# A minibinder against a Hymenobacter response regulator

The target is a DNA-binding response regulator from Hymenobacter, or possibly one domain of it.

Target sequence: MNTPIRLALVEDDPEVRALLHGYLCRQPELSCVLLADSVESFLQQLPDLLQPPQVILLDIHLPGMSGLEALPLLKQRLPEADVVMQTVFDDADRIYRALCAGASGYVLKNTPLEELKAAVLEVYRGGAPMSRAVARKVLAHFKPTPAVQPDLLSEREREVVVAIVDGLSDKQVAARLDLSVETVRTYVKRIYKKLQVGSRTELVSRHARGQL

Starting binder sequence: DEFEEFFERVRFNKETFFRDFFELMRLVERENPDPPGQVDLLLLVYEVMRAFLSGRSDEEVDRLLEELREFTRKYPYYRGLFLYVERFLERNR

Modelled complex:
């Protein structure tokens, strides 16, 4: 009585593609109308369909045109289709760009197949499947690492950090702060331990990113 | 004033919605370091936008928007984000 949801799968790994097809296409709620190993193959097959897919499971990492590059084109060609992005890669920048490009959902490839089916059904019904893990990664992408708590470093330690960031050698830091070189080296060692950094280069880099 | 300046410049376009959202999130974080509820906020906003973009009824979208409003009563520093979503819907429905 209810017409199955027309599903397309775009996945370059033949074993993963066979696994997805073997599970999803046996579900009475779904009908797999297009299987492709690339965006180019998907576009070539699309005109042969009597009816377009309603949901597209799109691997973000594909040979040729990536799933992320394809997403705006698919939304243009199939504006009524919902595109659910899928990947094993934990790339917050790609997740953010997929969100901005109008993906209807985002799931990781390690999502259990039952949950993946549920995501397809949810997106078809107008839902917004996004795991909390994915959401955390998007949010982390747009935050600097929190600055070191204000009282972690003593005032003297902060003065040493500022001098190091200004490019001063240990000897020059000692002169600037009226300390012995040995005392400066003791501060530097303590600072590295407190900030969990291993080198001057790492300290300067974290400061430049607002992570001190 | 940064929120006021932002609202004067923003165009409430579908294409820039999440870029604008994350810009507002950064403004909140500058005044409220490591604010709780960020994950729940993003999930709620995404759900509102998904319901709107998929053509669900105004009643269903408004219900989700009210859930977002209630969430921002619990976390008042997100009220600017709620206002952004509310005005976006007013201009795009």
């Amino acid at each position: 009585m209810n017409t199955p949801i027309r599903l397309a799968l775009v996945e370059d790994d033949p074993e993963v593609r066979a696994l997805l097809h073997g599970y999803l296409c046996r579900q009475p709620e779904l009908s797999c109308v297009l299987l492709a190993d690339s965006v180019e193959s998907f576009l070539q097959q699309l005109p042969d369909l009597l009816q377009p897919p309603q949901v597209i499971l799109l691997d973000i990492h594909l040979p040729g045109m990536s799933g992320l590059e394809a997403l705006p084109l698919l939304k243009q060609r199939l504006p009524e289709a919902d595109v659910v992005m899928q990947t094993v890669f934990d790339d917050a920048d790609r997740i953010y760009r997929a969100l901005c490009a109008g993906a209807s959902g985002y799931v990781l490839k390690n999502t259990p197949l039952e949950e993946l089916k549920a995501a397809v059904l949810e997106v078809y019904r107008g839902g917004a499947p996004m795991s909390r893990a994915v959401a955390r990664k998007v949010l982390a992408h747009f935050k600097p690492t929190p600055a070191v708590q204000p009282d972690l470093l003593s005032e003297r330690e902060r003065e040493v950090v500022v001098a190091i960031v200004d490019g001063l050698s240990d000897k020059q830091v000692a002169a600037r702060l009226d300390l012995s070189v040995e005392t400066v080296r003791t501060y530097v060692k303590r600072i590295y331990k407190k900030l969990q950094v291993g080198s001057r280069t790492e300290l300067v880099s974290r400061h430049a990113r607002g992570q001190l | 004033d940064e929120f006021e300046e932002f609202f004067e410049r923003v165009r409430f376009n579908k294409e820039t919605f999440f870029r604008d959202f994350f810009e507002l999130m950064r403004l909140v974080e500058r005044e409220n370091p490591d604010p709780p509820g960020q994950v729940d906020l993003l999930l709620l906003v995404y759900e509102v936008m998904r319901a709107f973009l998929s053509g669900r009824s105004d009643e269903e979208v408004d219900r989700l928007l009210e859930e977002l409003r209630e969430f921002t009563r619990k976390y008042p520093y997100y009220r600017g984000l709620f206002l952004y979503v509310e005005r976006f819907l007013e201009r795009n429905r």

Structures and outcomes here are computed, not measured, and each change in binding reflects how favorably a variant's interface is predicted.

## Arginine contacts and the helix 3 surface

The first variant adds p.Phe18Ile and p.Arg50Asn to the starting binder, which serves as the initial reference. Binder Phe18, in helix 2, rests against target Leu99. Arg50, in helix 3, forms a salt bridge with target Asp82 and hydrogen bonds to the backbone of Ser104, Val123 and Gly127.

The pair is expected to hurt binding. The binder shifts, Ile18 moves to target Tyr96, Cys100 and Phe142, and binder Phe22 leaves Leu99. Asn50 reaches only target Ala128 and the Ala103 backbone, probably because a short, neutral amide cannot sustain arginine's network.

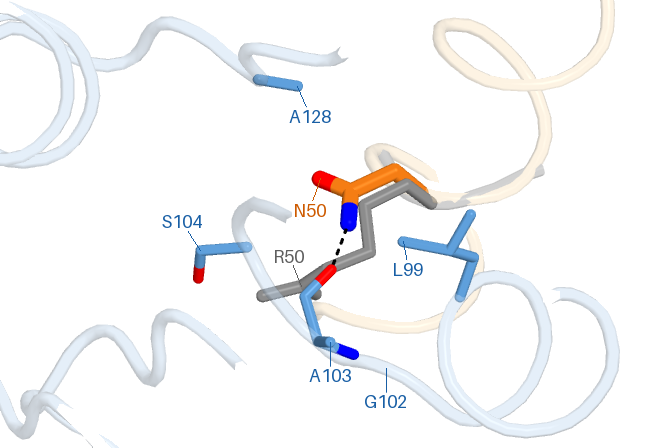
The p.Arg50Asn site near target Ala103, Ser104 and Ala128, with the old binder overlaid on the new pose (old side chain gray, new orange, target residues blue). In every panel, a dashed line is a polar contact in that particular model; only those that persist from model to model count as bonds in the text.

Another variant combines p.Arg50Glu, at the partner of target Asp82, with p.Arg56Phe, at a loop residue lying against target Gly126. It is expected to hurt badly, and the model cannot place the binder reliably. Glutamate would bring negative charge toward Asp82 and backbone carbonyls, a plausible cause, although the loop mutation may contribute.

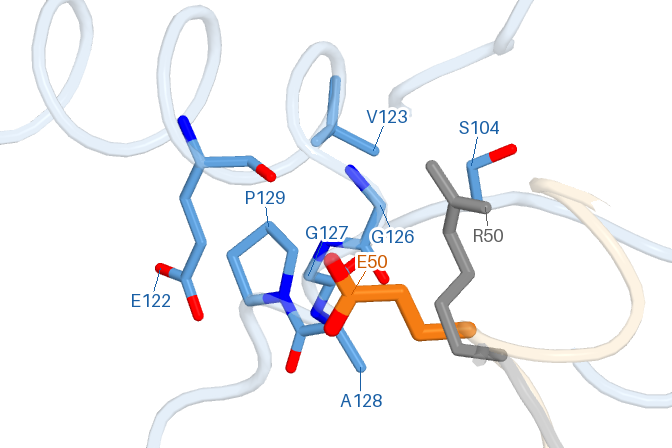
The p.Arg50Glu site, overlaid on the reference pose, with target Ser104, Val123, Gly127 and Ala128.

Next come p.Arg19Glu, p.Leu43Phe, p.Tyr46Val and p.Ala51Gly. Binder Arg19 and Ala51 only graze the target, while Leu43 meets target Met130 and Ala135. Tyr46 covers target Leu99, Ala128 and Met130 and hydrogen bonds to the backbone from Ala103 to Gly105.

Together they are expected to hurt severely, with no dependable pose. Valine probably leaves much of the ring's space empty, and glycine may loosen helix 3.

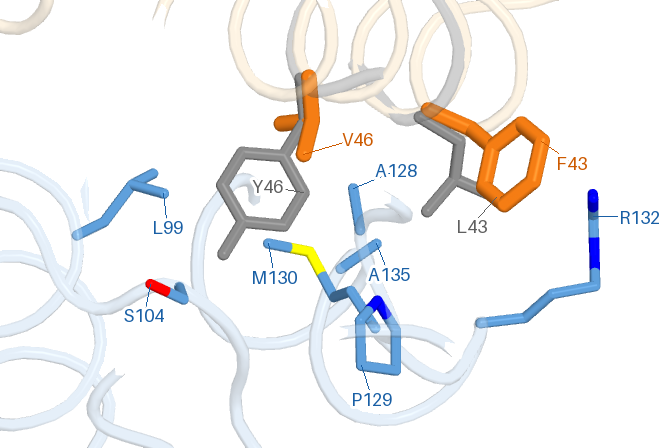
The p.Tyr46Val and p.Leu43Phe sites, overlaid on the reference pose, with target Leu99, Ala128, Met130 and Ala135.

## Helix 2 and the surface from Leu99 to Pro144

The mutations p.Arg26Leu, p.Glu29Gln, p.Gln38Asp and p.Ala51Phe are tested together. Binder Glu29 and Gln38 both contact target Lys143, the latter through a hydrogen bond, and Gln38 also meets Leu139. Arg26 and Ala51 brush target Phe142 and Gly126, respectively.

This variant is expected to hurt greatly. Its placement is too uncertain to reveal why, though a phenylalanine at position 51 could crowd the target's Gly126 loop.

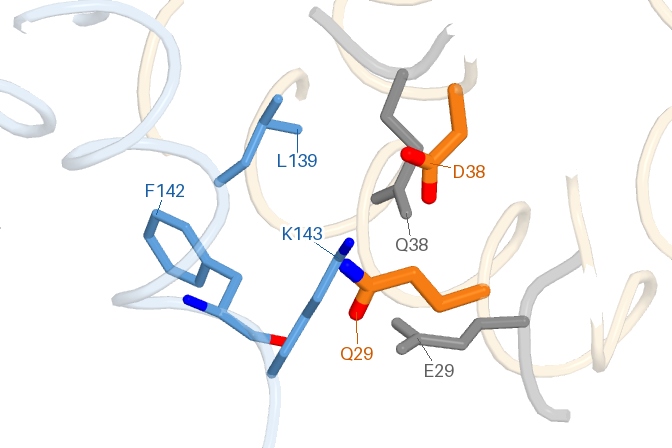
The p.Glu29Gln and p.Gln38Asp sites, overlaid on the reference pose, with target Leu139, Phe142 and Lys143.

A further variant carries p.Phe3Arg, p.Lys14Arg, p.Phe18Trp and p.Glu29Tyr. Binder Phe3 and Lys14 have no consistent partner on the target, whereas Phe18 touches target Leu99 and Glu29 touches Lys143.

The set is expected to help, and all four mutations enter the reference. Trp18 spans target Leu99 and Cys100, and Tyr29 lies along Phe142, Lys143 and Pro144. The two new arginines stay clear of the interface. Broader aromatic coverage probably outweighs the contacts that binder Val39 and Leu42 give up, but no mutation is tested alone.

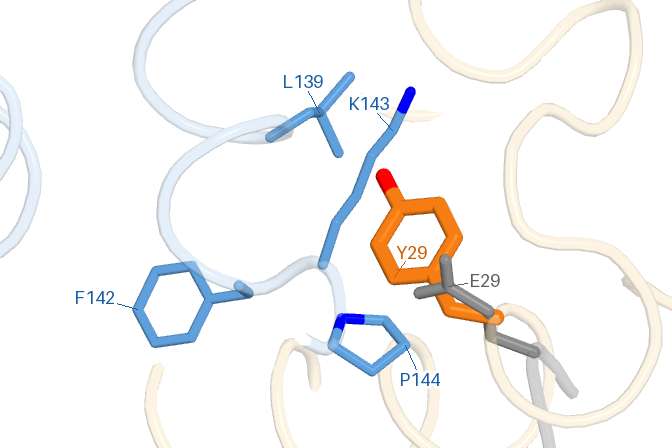
The p.Glu29Tyr site with target Leu139, Phe142, Lys143 and Pro144.

On this reference, p.Trp18Tyr, p.Arg26Val, p.Tyr29Asn and p.Gln38Tyr alter both aromatic positions and two other contacts: binder Arg26 with target Phe142, and Gln38 with target Leu139.

They are expected to hurt considerably. The binder adopts a different pose, with Tyr18 reaching toward target Ala128 and Met130, Val26 out of contact, and Asn29 and Tyr38 meeting only Pro144. Smaller side chains at 26 and 29 may release the hold on target Phe142.

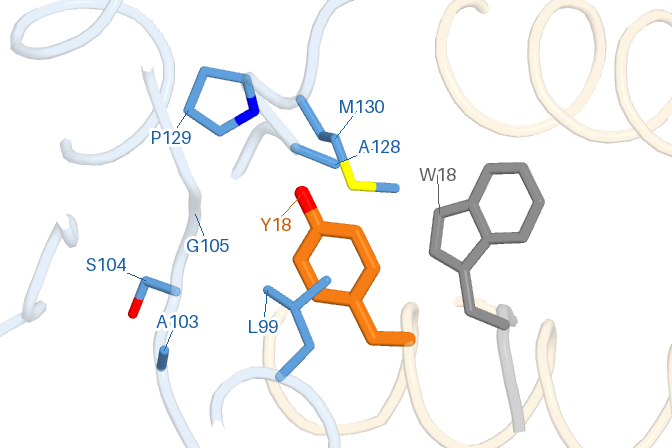
The p.Trp18Tyr site, with the old binder overlaid on the new pose, near target Leu99, Ser104, Ala128 and Met130.

The pair p.Trp18Val and p.Leu42His replaces the binder's ring over target Leu99 and Cys100 and its leucine against target Ala135 and Leu139. It is expected to hurt sharply, and no trustworthy arrangement emerges. Valine offers far less surface than tryptophan, and polar histidine probably suits the nonpolar patch poorly.

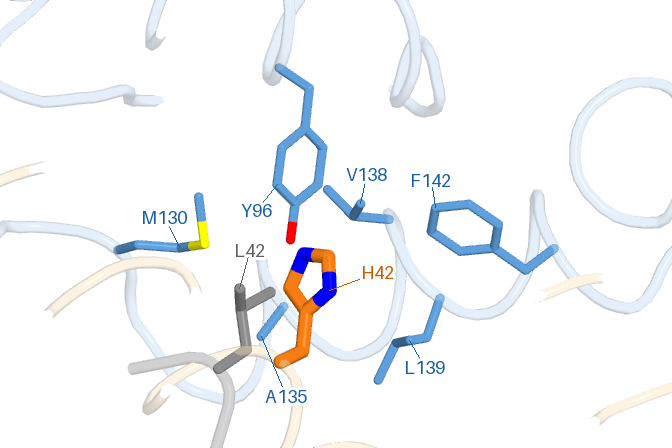
The p.Leu42His site with target Met130, Ala135, Val138 and Leu139.

## Helix 3, Met130 and the region around Asp82

The next mutations are p.Tyr46Phe and p.Ser54Arg. Binder Tyr46 sits among target Leu99, Tyr106, Ala128 and Met130 and still hydrogen bonds to the backbone from Ala103 to Gly105. Ser54 makes no lasting contact.

These are expected to help, and both are carried forward. Phe46 loses the hydrogen bonds but keeps most of the nonpolar contacts. Arg54 forms a salt bridge with target Asp82, bonds to the Tyr124 backbone and rests on Gly126, while binder Arg56 gains a bond to the target's Arg125 backbone. The added polar contacts are a likely explanation, although the effect of removing the hydroxyl cannot be separated.

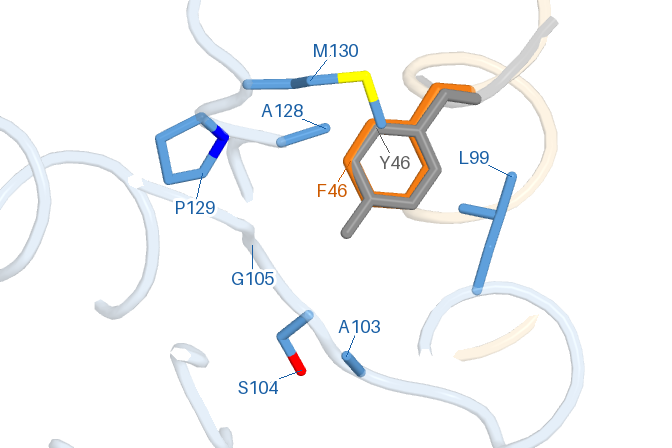
The p.Tyr46Phe site with target Leu99, Gly105, Ala128 and Met130.

Also in helix 3 are p.Glu47Arg and p.Met49Phe. Binder Glu47 skims target Ala128, and Met49 has no regular contact with the target.

This variant is expected to help and becomes the reference. Arg47 still only skims Ala128, and Phe49 remains outside the interface. Elsewhere, binder Leu42 gains target Met130 and Arg50 loses a contact with Gly126. These small changes do not explain the result.

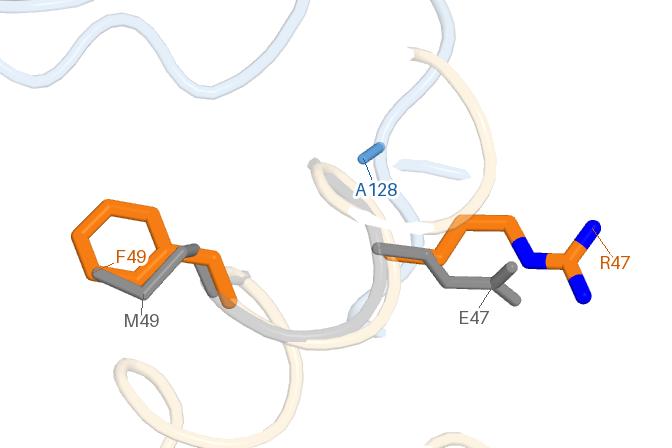
The p.Glu47Arg and p.Met49Phe sites with target Ala128.

Four mutations along the same helix follow: p.Asp40Tyr, p.Leu43Trp, p.Arg47Tyr and p.Arg54Leu. Binder Asp40 and Arg54 form salt bridges with target Arg132 and Asp82, respectively. Leu43 meets target Met130, and Arg47 is marginal.

The combination is expected to hurt heavily, leaving the pose unresolved. Neither salt bridge can survive, and tryptophan may be too bulky beside Met130.

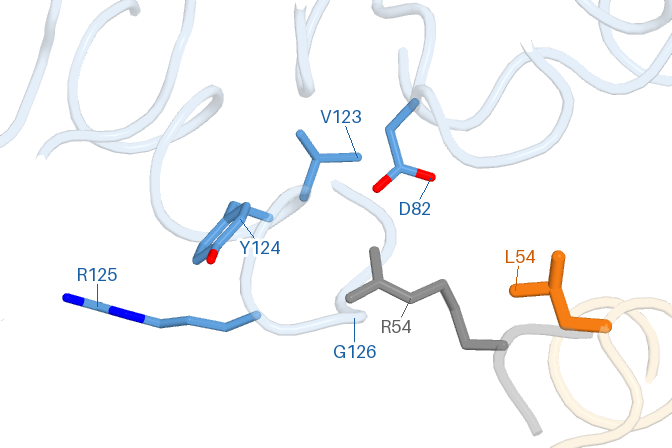
The p.Arg54Leu site, overlaid on the reference pose, with target Asp82, Val123, Tyr124 and Gly126.

Another variant joins p.Arg26Trp, p.Leu42Ile, p.Leu43Val and p.Arg56Glu. Binder Arg26 contacts target Phe142, and Arg56 bonds to the Arg125 backbone. Both leucines touch target Met130, with Leu42 also reaching Ala135 and Leu139.

It is expected to hurt markedly, and again no credible pose results. Isoleucine and valine branch close to the backbone, which may spoil the fit to Met130, and glutamate cannot donate arginine's hydrogen bond.

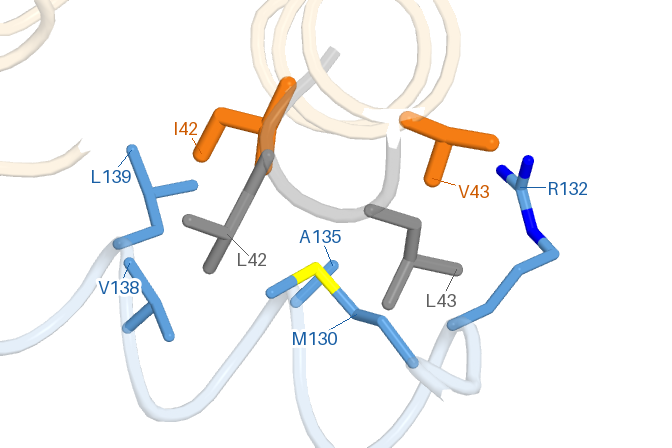
The p.Leu42Ile and p.Leu43Val sites with target Met130, Ala135 and Leu139.

## The nonpolar center and its charged edges

The mutations p.Arg19Phe, p.Phe22Leu, p.Arg26Glu and p.Val39Tyr come next. Binder Phe22 bridges target Tyr96, Leu99, Val138 and Phe142, flanked by Arg19 just reaching Tyr96 and Arg26 against Phe142. Val39 meets target Arg132 and Arg136.

The variant is expected to hurt substantially. Phe19 settles against target Tyr96, and Tyr39 against Ala135, Arg136 and Leu139. However, Leu22 misses Leu99 and Val138, binder positions 26 and 29 lose Phe142, and Arg54 and Arg56 each lose a backbone bond. Peripheral gains apparently cannot offset a less well filled center.

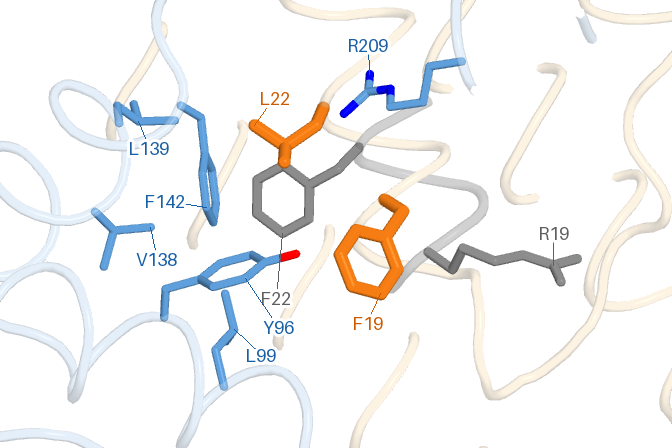
The p.Phe22Leu and p.Arg19Phe sites with target Tyr96, Leu99, Val138 and Phe142.

In the variant with p.Gln38Asn, p.Asp40Asn, p.Arg47Leu and p.Arg54Tyr, the original binder residues provide a contact with target Leu139, a salt bridge to Arg132, a slight touch on Ala128 and a salt bridge to Asp82, in that order.

These mutations are expected to hurt. Asn38 and Leu47 behave much like their predecessors, Asn40 hydrogen bonds to target Arg132, and Tyr54 keeps Gly126 and the Tyr124 backbone. Both salt bridges and a bond to the Val123 backbone disappear, suggesting that neutral substitutes do only part of the job.

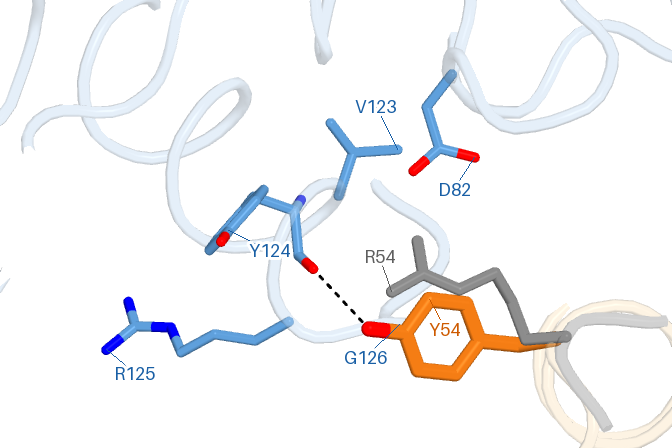
The p.Arg54Tyr site with target Asp82, Val123, Tyr124 and Gly126.

A different set comprises p.Arg26Gln, p.Pro33Arg, p.Leu42Ile and p.Leu43Ile. Binder Arg26 lies against target Phe142, the Pro33 backbone hydrogen bonds to target Lys143, and the two leucines share Met130.

It is expected to hurt a great deal. Gln26 bonds to the target's Phe142 backbone, but Arg33 loses contact. Both isoleucines touch Ala135 and miss Met130, while binder Phe22 leaves target Tyr96, Leu99 and Val138. Leucine and isoleucine are equal in size, so their shapes may matter here, alongside the lost proline.

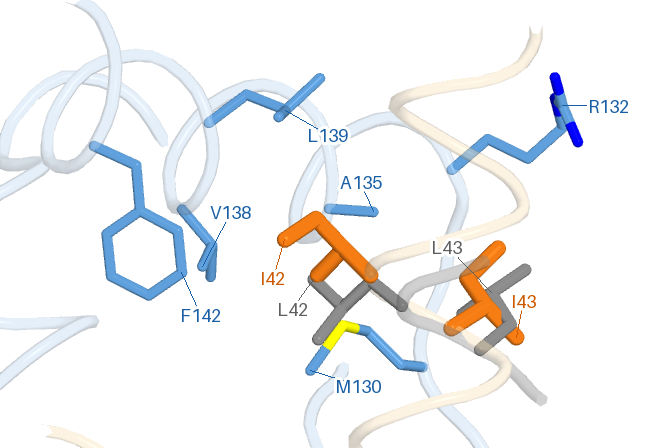
The p.Leu42Ile and p.Leu43Ile sites with target Met130, Arg132, Ala135 and Leu139.

The mutations p.Phe22Ile, p.Leu42Ser, p.Phe46Tyr and p.Arg50Gln address four well-connected binder positions. Phe22 and Phe46 share target Leu99, Leu42 spans Met130, Ala135 and Leu139, and Arg50 pairs with Asp82.

This variant is expected to hurt strongly. Ile22 retains only target Tyr96 and Phe142, and Ser42 only Leu139. Gln50 bonds to the Ala103 backbone but loses the salt bridge. Tyr46 regains a bond to the Ser104 backbone and was present in earlier references, so the other three mutations are likelier causes.

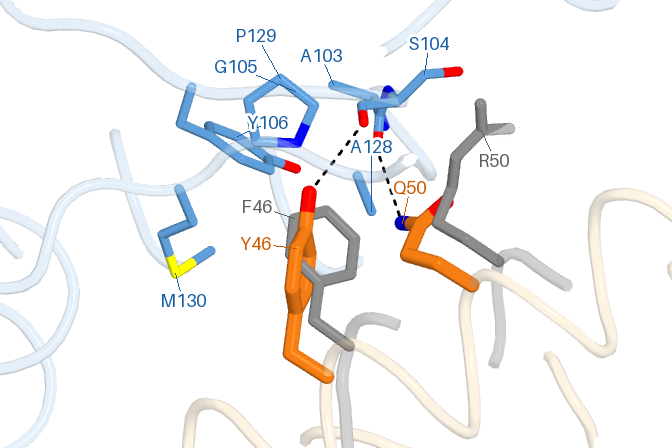
The p.Phe46Tyr and p.Arg50Gln sites with target Ala103, Ser104, Ala128 and Met130.

## The rings around Leu99

With p.Trp18Tyr and p.Arg56Gln, the binder exchanges its ring over target Leu99 and Cys100 and its hydrogen bond donor to the Arg125 backbone.

The pair is expected to hurt. Tyr18 keeps both partners, but Gln56 disengages. Binder Phe22 loses target Leu99, and Leu42 and Leu43 trade Met130 for Val138 and Pro129, respectively. Either the smaller ring or the lost loop bond could underlie this rearrangement.

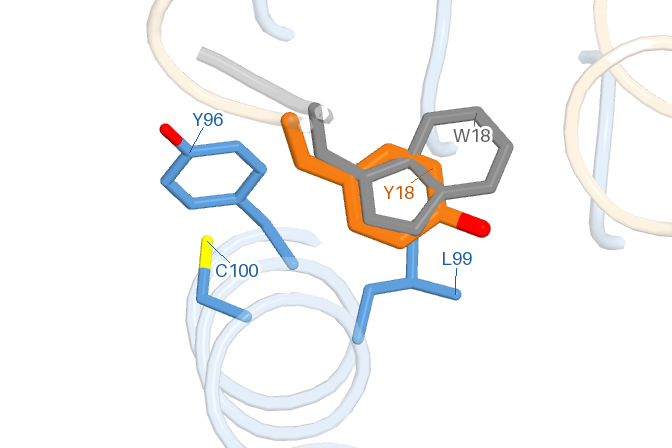
The p.Trp18Tyr site with target Tyr96, Leu99 and Cys100.

Another variant brings p.Asp34Trp, p.Val39Tyr, p.Phe46Trp and p.Arg56Tyr. Binder Asp34 forms a salt bridge with target Lys143, Val39 touches Arg132 and Arg136, and Arg56 bonds to the Arg125 backbone. Phe46 sits among target Leu99, Ser104, Gly105, Ala128 and Met130.

The four are expected to hurt seriously. Tyr39 adds a hydrogen bond to target Arg136, but Trp34 and Tyr56 make only glancing contact. Trp46 keeps the same neighbors while binder Leu42 and Leu43 lose Met130. The larger ring may displace them, compounding the lost polar contacts.

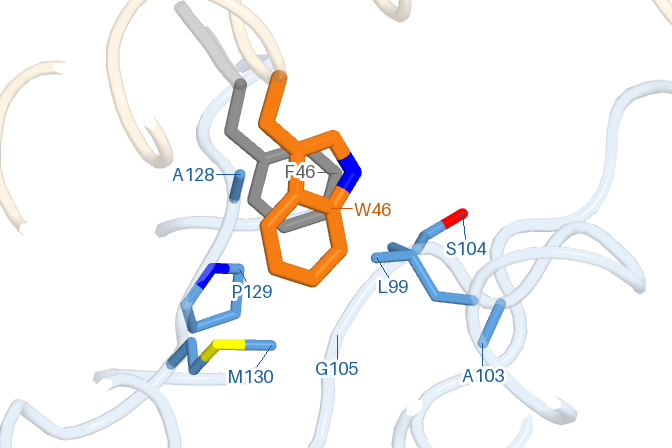
The p.Phe46Trp site with target Leu99, Ser104, Ala128 and Met130.

The pair p.Arg19Asn and p.Phe46Pro changes a binder residue that hardly reaches target Tyr96 and the ring seated between target Leu99 and Met130.

It is expected to hurt profoundly. Asn19 grazes target Cys100, and Pro46 only brushes Ala128. Binder Trp18 shifts toward Ala103 and Ala128, and Asp34 loses its salt bridge. Proline probably both vacates the ring's site and distorts helix 3.

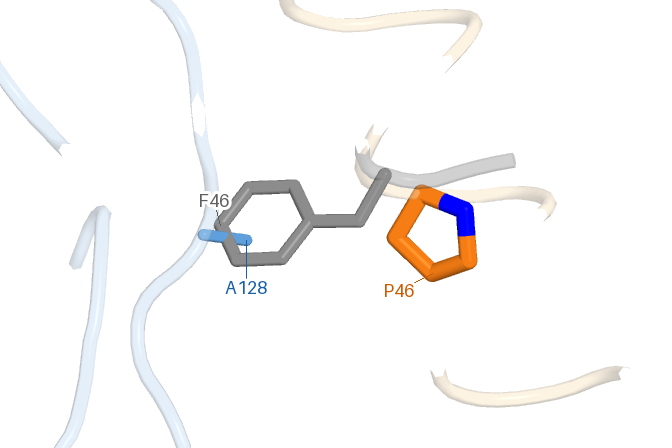
The p.Phe46Pro site, with the old binder overlaid on the new pose, beside target Ala128.

## The interface as a whole

The best design carries p.Phe3Arg, p.Lys14Arg, p.Phe18Trp, p.Glu29Tyr, p.Tyr46Phe, p.Glu47Arg, p.Met49Phe and p.Ser54Arg. Together these are expected to help greatly relative to the starting binder, and the interface is predicted with confidence.

Final binder sequence: DEREEFFERVRFNRETFWRDFFELMRLVYRENPDPPGQVDLLLLVFRVFRAFLRGRSDEEVDRLLEELREFTRKYPYYRGLFLYVERFLERNR

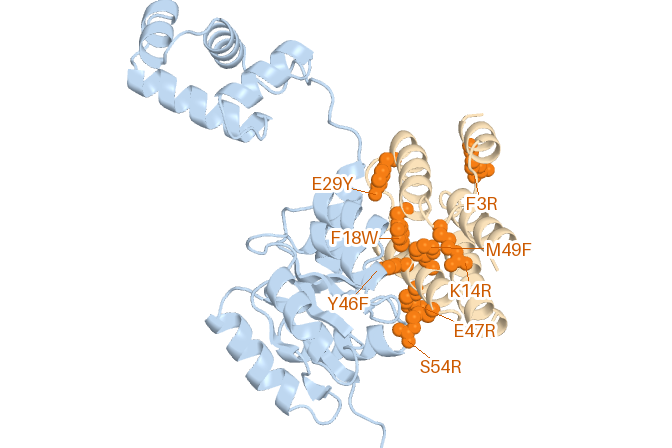
The final complex, with the target pale blue, the binder pale orange and side chains that differ from the start shown as orange spheres.

Because every variant combines mutations, preferences at single positions remain inferences. The predictions favor an aromatic center, with binder Trp18, Phe22 and Phe46 surrounding target Leu99 and Tyr29 extending along Phe142 to Pro144, beside Arg26. They also favor leucines at binder positions 42 and 43, against target Met130.

At the edges, they favor complementary charges. Binder Arg50 and Arg54 pair with target Asp82 and, with Arg56, bond to the backbone between Val123 and Gly127. Binder Asp34 and Asp40 pair with target Lys143 and Arg132.

The predictions disfavor variants that shrink the central rings, put proline or tryptophan at binder position 46, replace the leucines with polar or beta-branched residues, or remove the salt bridges. Extra aromatic bulk at the rim does not appear to compensate for these losses.